User: A loop arginine stands beside a cluster of tryptophans on this target, an SRPBCC domain-containing protein from Cytophagales. How does a nanobody meet it?

Target: MASIKRVFQLELSPDEVFHKFINELGIWWPREYSWSQEKLQNINIEARKNGLCTETGPHGFRSDWGRVTEIDIPHSIVFKWQISPQRVPEPDPSKASTVSIQIEEGKSGSTNLFFEHRDFENHGEGAEEYMQAMDSEMGWDYILALFLKYATK

Starting nanobody: QVQLQESGGGLVQPGGSLRLSCAASGRTSSTDDMSWFRQAPGKEREFVAVAFGGGGRTFYADSVQGRFTVSRDDAKNTVYLQMNSLKPEDTAVYYCAIAKSGFGPPLPDYWGQGTQVTVSA

Folding the sequences together gives this model.
């Protein structure tokens, strides 16, 4: 199964790009793309190996949507995307897809960010439709456009 | 278990307008995302517009931005698509869809039967 790949060039240092993308995820992530919607309290990635990717909401709501498997700040982070095609948390990491962010210095003080979402076949039934939804203008194109707007303002 | 019924399709001249409705019945929630997709002959189904749940925002495909308006009436469990400045390229079967809220973009759980929109000179 093919992977989703996107490349961006930013007028920020690698440390700034990593921080805005990962540490400030909850500032720019679309609330519409959360279980808690308008009542969302936070979306977070613990930026460490085995760190949890979580959503918190009202009344003590907490849901883990992934886990960091590799990290080398500010150059890379890899985490499991543990959300099934039915949009529910998937605790079995063998049924998860993989998101990879690679960050390197580009020309003239710019920074290149390489985004990849792969291994959709691990999700099982519905995986192809899931990848197509993520690889669309409503999917990662929408989400990453919000990041770019945030990072370049 | 949700049932969706689209209505309002028809034949219209270029530049004209149509208003589609989609009534939902069964177990629905105001936090569900209600969306419109379309499928032209020989093409894959494509996203048109979404009215996010929870008093949320709307989002449109680039091809319809500024011409189409999606809205919802949660009291009636109904989503609408106002289509203005219609073009022959808008000719398709239009489907209503509902997705439960979740982390990531909506992936529809339920689909309607579709309503035909034909834009011809």
């Amino acid at each position: 199964m093919a992977s989703i790949k996107r490349v961006f060039q930013l007028e920020l240092s690698p440390d700034e790009v990593f921080h805005k993308f990962i540490n400030e995820l909850g500032i720019w992530w679309p609330r519409e793309y959360s279980w808690s919607q308008e009542k969302l309290q936070n979306i977070n990635i613990e930026a460490r190996k085995n760190g949890l990717c979580t959503e918190t909401g009202p009344h003590g709501f907490r849901s883990d949507w992934g886990r960091v498997t590799e990290i080398d700040i500010p150059h890379s982070i890899v985490f499991k995307w543990q959300i099934s095609p039915q949009r529910v948390p998937e605790p079995d990491p063998s049924k998860a897809s993989t998101v990879s962010i690679q960050i390197e210095e580009g020309k003239s003080g710019s920074t290149n960010l390489f985004f990849e979402h792969r291994d959709f076949e691990n999700h099982g039934e519905g995986a192809e439709e899931y990848m197509q939804a993520m690889d669309s203008e409503m999917g990662w194109d929408y989400i990453l456009a919000l990041f770019l707007k945030y990072a370049t303002k | 278990q949700v049932q969706l019924q689209e209505s309002g399709g028809g034949l219209v001249q270029p530049g004209g307008s149509l208003r589609l409705s989609c009534a939902a019945s069964g177990r629905t929630s105001s936090t569900d995302d209600m969306s419109w997709f379309r499928q032209a002959p020989g093409k894959e189904r494509e996203f048109v517009a979404v009215a996010f749940g929870g008093g949320g925002r709307t989002f449109y495909a680039d091809s319809v931005q500024g011409r189409f308006t999606v809205s919802r009436d949660d009291a009636k469990n109904t989503v609408y698509l106002q289509m203005n400045s219609l073009k022959p390229e808008d000719t398709a079967v239009y489907y209503c869809a509902i997705a439960k809220s979740g982390f990531g973009p909506p992936l529809p759980d339920y689909w309607g039967q579709g309503t035909q929109v034909t834009v011809s000179a």

Expert: The binder's CDR3 backbone hydrogen-bonds to that arginine, Arg87, while its Phe103 nestles among target Trp29, Trp35, Ile43, Trp65, Trp81 and Ile83. All structures and binding effects here are computed, not measured. Numbering is sequential along each chain.

User: Might the binder's Pro105Val variant bind more poorly?

Expert: No, it should bind better, and becomes the incumbent. Valine keeps this CDR3 position's contacts with target Tyr33, Met134 and Gly139 and adds Ala133 and Met138, probably filling that greasy patch more fully.

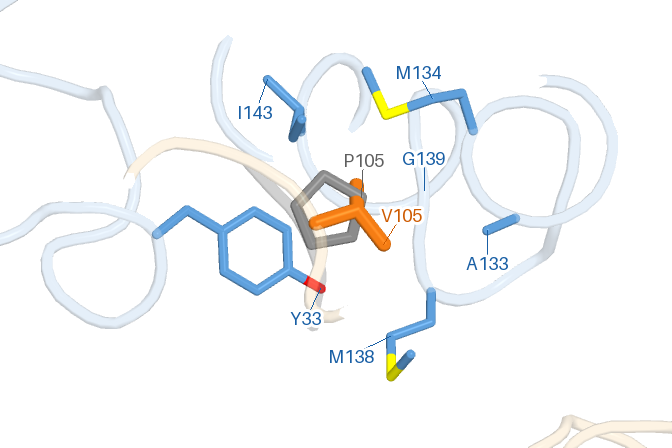
Pro105Val near Tyr33, Met134 and Met138, with the old side chain gray, the new orange and target residues blue. Only one of the repeated predictions is pictured each time, with dashes for its possible hydrogen bonds; the discussion ignores those that don't recur across predictions.

User: Consider Thr28Ile/Phe52Tyr. Does it raise, lower or preserve binding?

Expert: It raises predicted binding, and both edits stay. In CDR2, Tyr52 keeps phenylalanine's contacts with target Glu32 and Tyr33 and adds a hydrogen bond to the latter. Position 28 makes no lasting contact either way, so tyrosine is the likelier contributor.

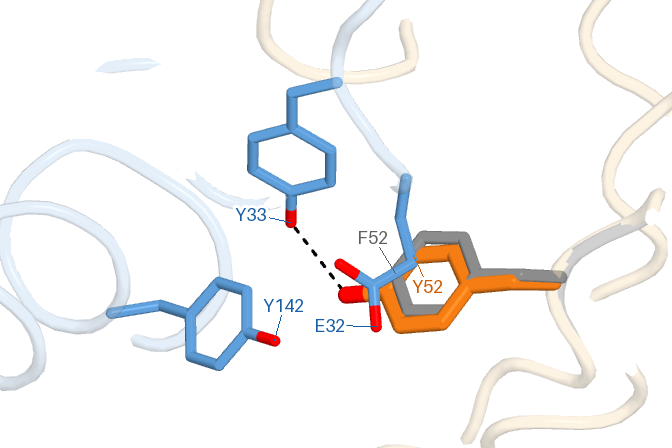
Phe52Tyr beside target Glu32 and Tyr33.

User: Is Phe59Pro bad news?

Expert: Yes, predicted binding suffers badly. The CDR2 ring rests against target Glu137, Met138 and Tyr142, whereas proline holds none of them and may also distort the strand.

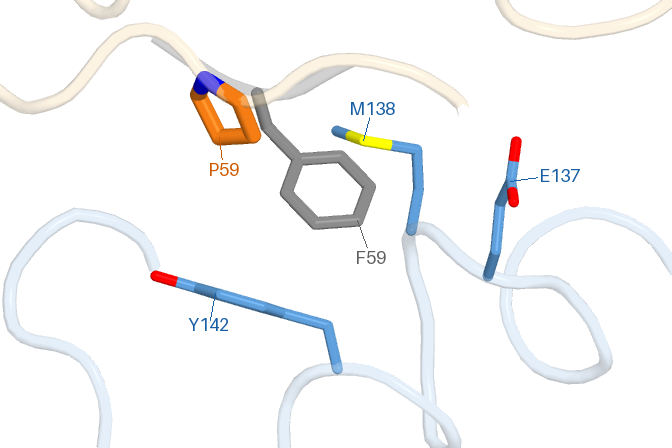
Phe59Pro with target Glu137, Met138 and Tyr142.

User: Might Ala99Pro/Gly104Ser weaken binding?

Expert: Yes, far poorer binding is expected, with no reliable placement on the target. In the incumbent's CDR3, Ala99 only grazes target Arg87, while Gly104's backbone bonds to Tyr33 and Arg87. Either edit could upset the loop's shape.

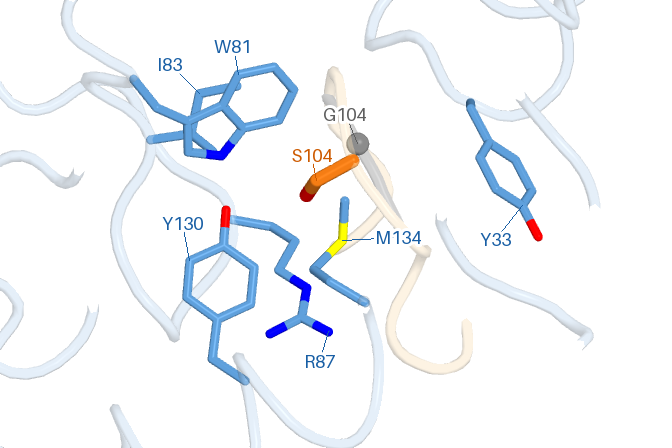
Gly104Ser near target Tyr33, Trp81 and Arg87.

User: What does Thr31Arg/Gly54Glu do?

Expert: It raises predicted binding, giving a new incumbent. In CDR1, Arg31 keeps threonine's hold on target Gln37 and adds a hydrogen bond to Trp35's backbone. In CDR2, Glu54 leans on Gln37, which glycine only brushes. Longer polar side chains seem to suit this loop, though the credit cannot be divided.

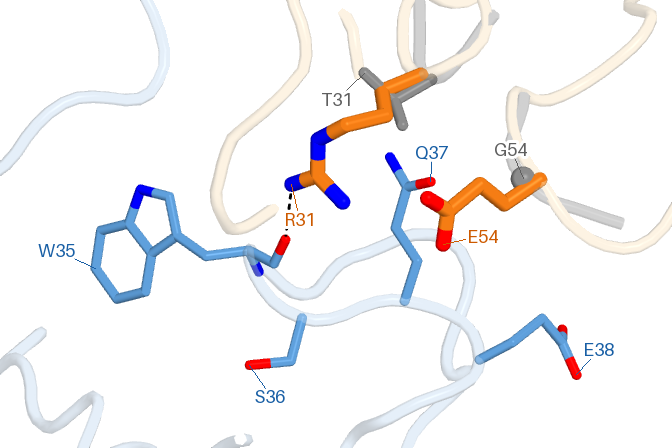
Thr31Arg/Gly54Glu beside target Trp35 and Gln37.

User: Does Phe59Arg/Leu107Tyr spell trouble?

Expert: Yes, predicted binding falls sharply. Arg59 still touches target Tyr142 and bonds to Glu137's backbone, but gives up Met138. In CDR3, Tyr107 trades leucine's contacts with target Pro85, Glu129 and Tyr130 for Arg87, which loses its salt bridge to binder Asp33. Lost nonpolar contact at either position could matter.

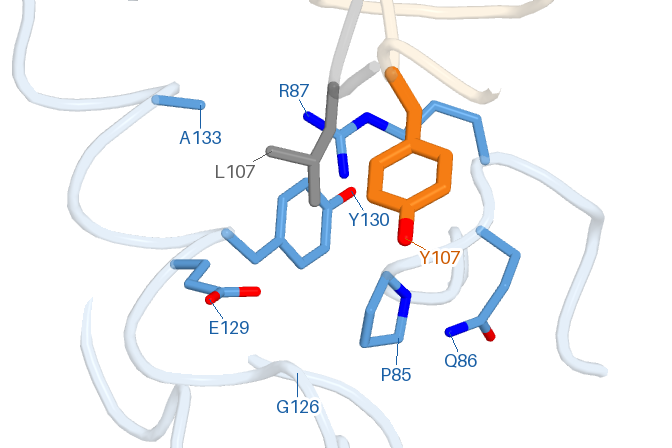
Leu107Tyr near target Pro85, Arg87 and Tyr130.

User: Might Arg31Lys/Val50Met bind less well?

Expert: Yes, it should bind much less well. Lysine keeps the charge and touches target Gln37, but loses arginine's hydrogen bonds to Trp35 and Gln37. In CDR2, Met50 meets target Met138 as valine does, yet binder Pro106 loses that contact, perhaps through crowding.

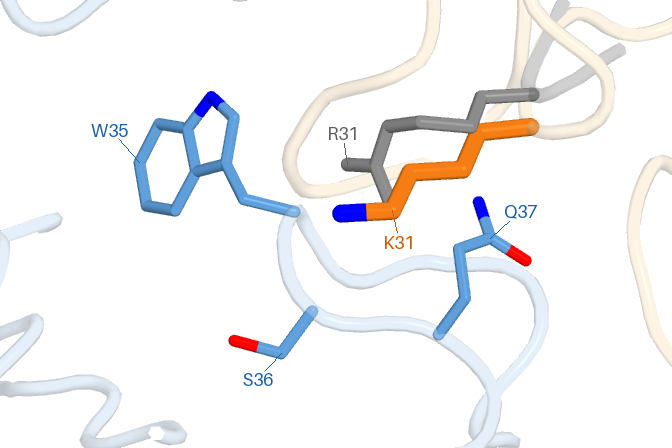
Arg31Lys beside target Trp35 and Gln37.

User: Take Ser101Thr. Up, down or unchanged?

Expert: Far down, by prediction. Both side chains only skim the target near Gln37, but the binder shifts and its Arg31 lets go of Trp35 and Gln37. Threonine's branch may disturb CDR3, though its own contacts explain little.

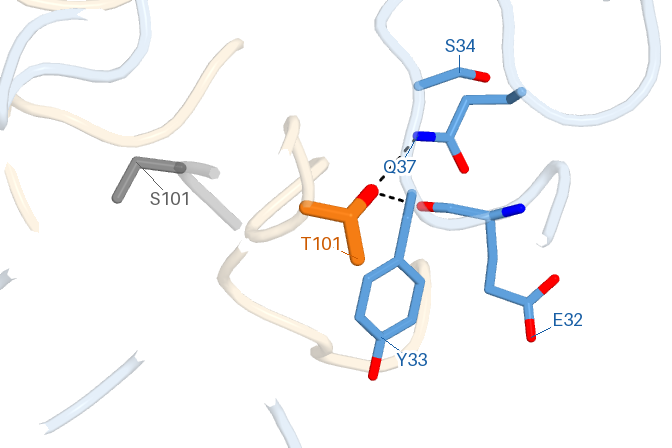
Ser101Thr near target Ser34 and Gln37, with the old binder laid onto the new pose.

User: Is Gly55Arg/Gly102Trp bad for binding?

Expert: Yes, the prediction is far worse, with no convincing bound arrangement. Gly55 in CDR2 hardly reaches target Glu38, while Gly102 in CDR3 bonds through its backbone to Arg87. Bulk at either glycine may be hard to accommodate.

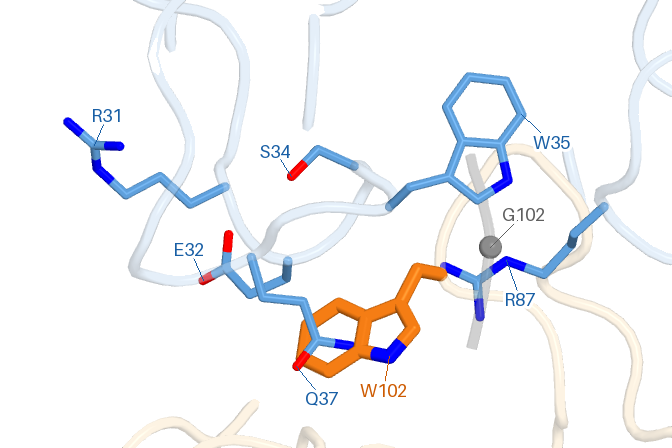
Gly102Trp near target Ser34, Trp35 and Arg87, laid onto the incumbent's pose.

User: Might Tyr52Phe/Gly102Tyr be a poorer binder?

Expert: Yes, a much poorer one is expected. Phe52 loses the hydrogen bond to target Tyr33. Tyr102 lies against target Arg87 in place of glycine's backbone bond, and binder Asp33's salt bridge disappears, so both edits are suspects.

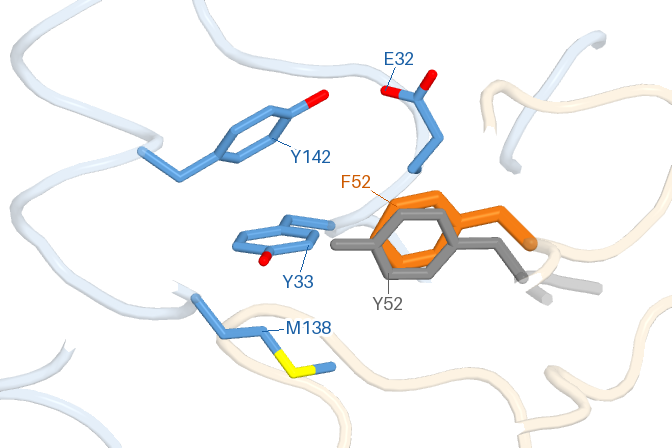
Tyr52Phe beside target Glu32 and Tyr33.

User: Consider Tyr52Arg/Glu54Asp. Which way does binding go?

Expert: Steeply down in the predictions, which find no dependable fit. Arginine removes the ring lying against target Glu32 and Tyr33, and the shorter aspartate may fall short of Gln37. Neither explanation can be singled out.

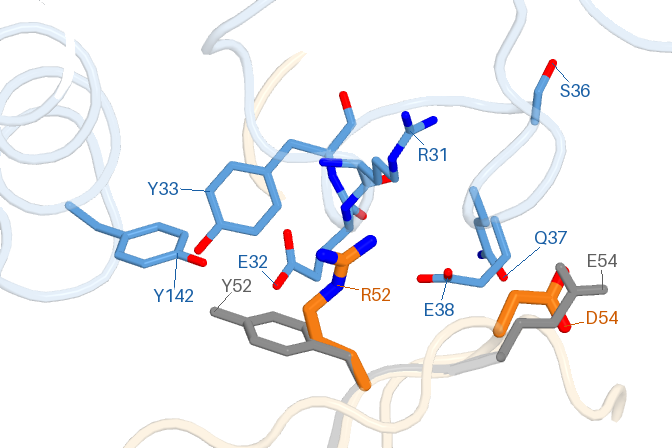
Tyr52Arg/Glu54Asp near target Glu32, Tyr33 and Gln37, laid onto the incumbent's pose.

User: Does Gly53Lys/Gly102Ser hurt?

Expert: Yes, predicted binding suffers greatly. CDR2 position 53 stays marginal, brushing target Glu38 instead of Gln37. Ser102 touches target Arg87, but its backbone bond switches to Ser34. Binder Asp33 loses its salt bridge, and Glu54 moves beside target Glu38, where like charges may repel.

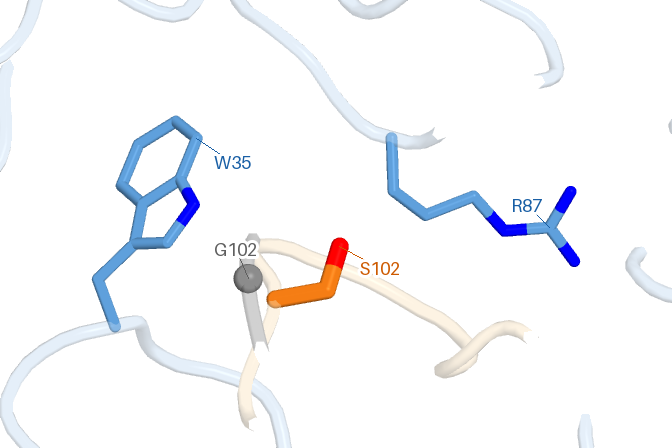
Gly102Ser with target Trp35 and Arg87.

User: Might Arg31Asn/Asp109Gln reduce binding?

Expert: Yes, a large drop is expected. Asparagine holds target Gln37 but loses Trp35, perhaps lacking the reach. Gln109 in CDR3 bonds to the backbone of target Gln86, which aspartate scarcely meets, but binder Phe103 loses its backbone bond with Arg87.

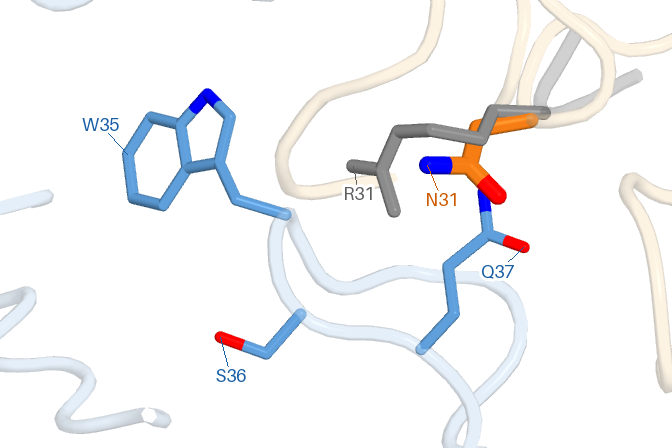
Arg31Asn beside target Trp35 and Gln37.

User: Does Asp33Ile raise, lower or preserve binding?

Expert: It lowers predicted binding greatly. This CDR1 aspartate forms the salt bridge to target Arg87, while isoleucine only grazes Arg87 and Gln37. As a lone edit, it suggests the charge pairing matters.

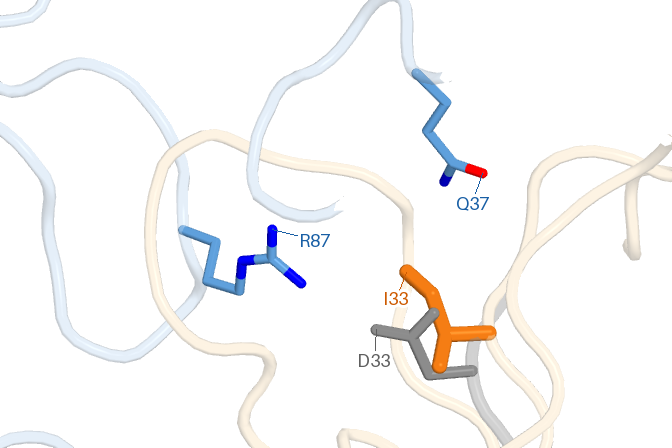
Asp33Ile with target Gln37 and Arg87.

User: Is Pro106Glu bad news?

Expert: Yes, predicted binding is far worse, and no trustworthy complex emerges. Proline sits against target Tyr33, Arg87 and Met138. Glutamate probably loosens CDR3 and puts charge into a largely nonpolar spot.

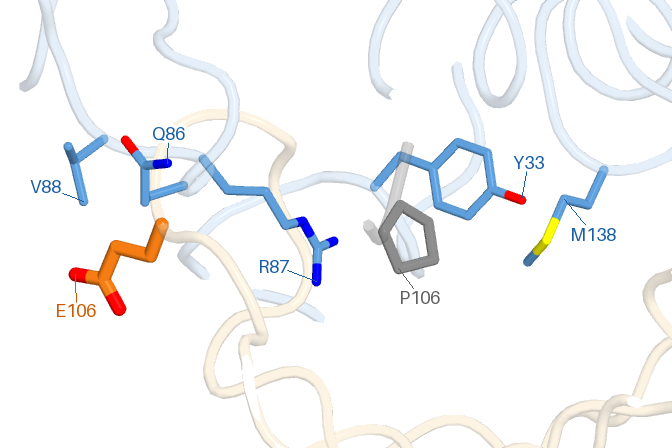
Pro106Glu near target Tyr33, Arg87 and Met138, laid onto the incumbent's pose.

User: Might Tyr52Phe alone bind more poorly?

Expert: Yes, poorer binding is expected, though less drastically than when paired with Gly102Tyr. The ring still meets target Glu32 and Tyr33, but the hydrogen bond goes, which points to a real contribution from the hydroxyl in the model.

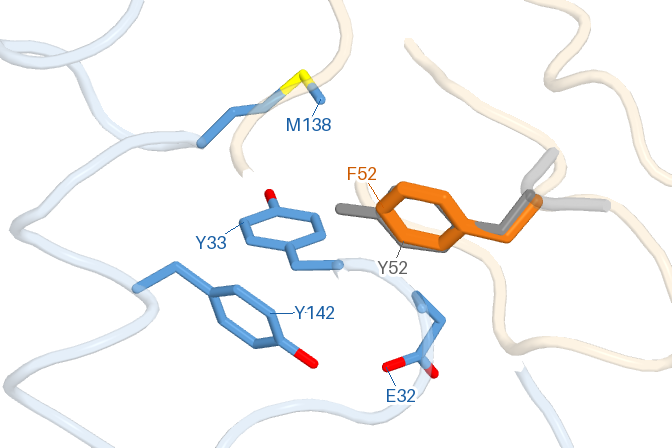
Tyr52Phe with target Glu32, Tyr33 and Tyr142.

User: Which candidate comes out best?

Expert: The incumbent carrying Thr28Ile/Thr31Arg/Phe52Tyr/Gly54Glu/Pro105Val. It is predicted to bind far better than the start, with a confidently modelled interface.

Final nanobody: QVQLQESGGGLVQPGGSLRLSCAASGRISSRDDMSWFRQAPGKEREFVAVAYGEGGRTFYADSVQGRFTVSRDDAKNTVYLQMNSLKPEDTAVYYCAIAKSGFGVPLPDYWGQGTQVTVSA

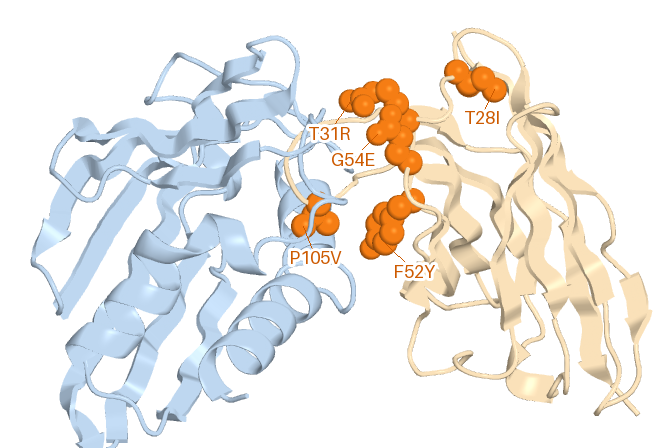
The final complex, target pale blue and binder pale orange, with side chains that differ from the start as orange spheres.

User: What does this target want from a binder?

Expert: The predictions favor a nonpolar CDR3 core: Phe103 in the tryptophan pocket, never itself varied, then Val105, Pro106 and Leu107 across the surface formed by target Tyr33, Pro85, Tyr130, Met134 and Met138. Around it they favor aromatic Phe59 against target Met138 and Tyr142, Tyr52 with its hydroxyl bonded to target Tyr33, and acidic Asp33 opposite target Arg87. Arg31 and Glu54, introduced together, supply long polar side chains for the target's Trp35 to Gln37 loop.

They disfavor proline at binder position 59, glutamate at 106, isoleucine at 33 and even threonine at 101. Every candidate replacing Gly102, Gly104 or Arg31 also fares far worse, although always alongside another edit, so keeping those three is the cautious choice.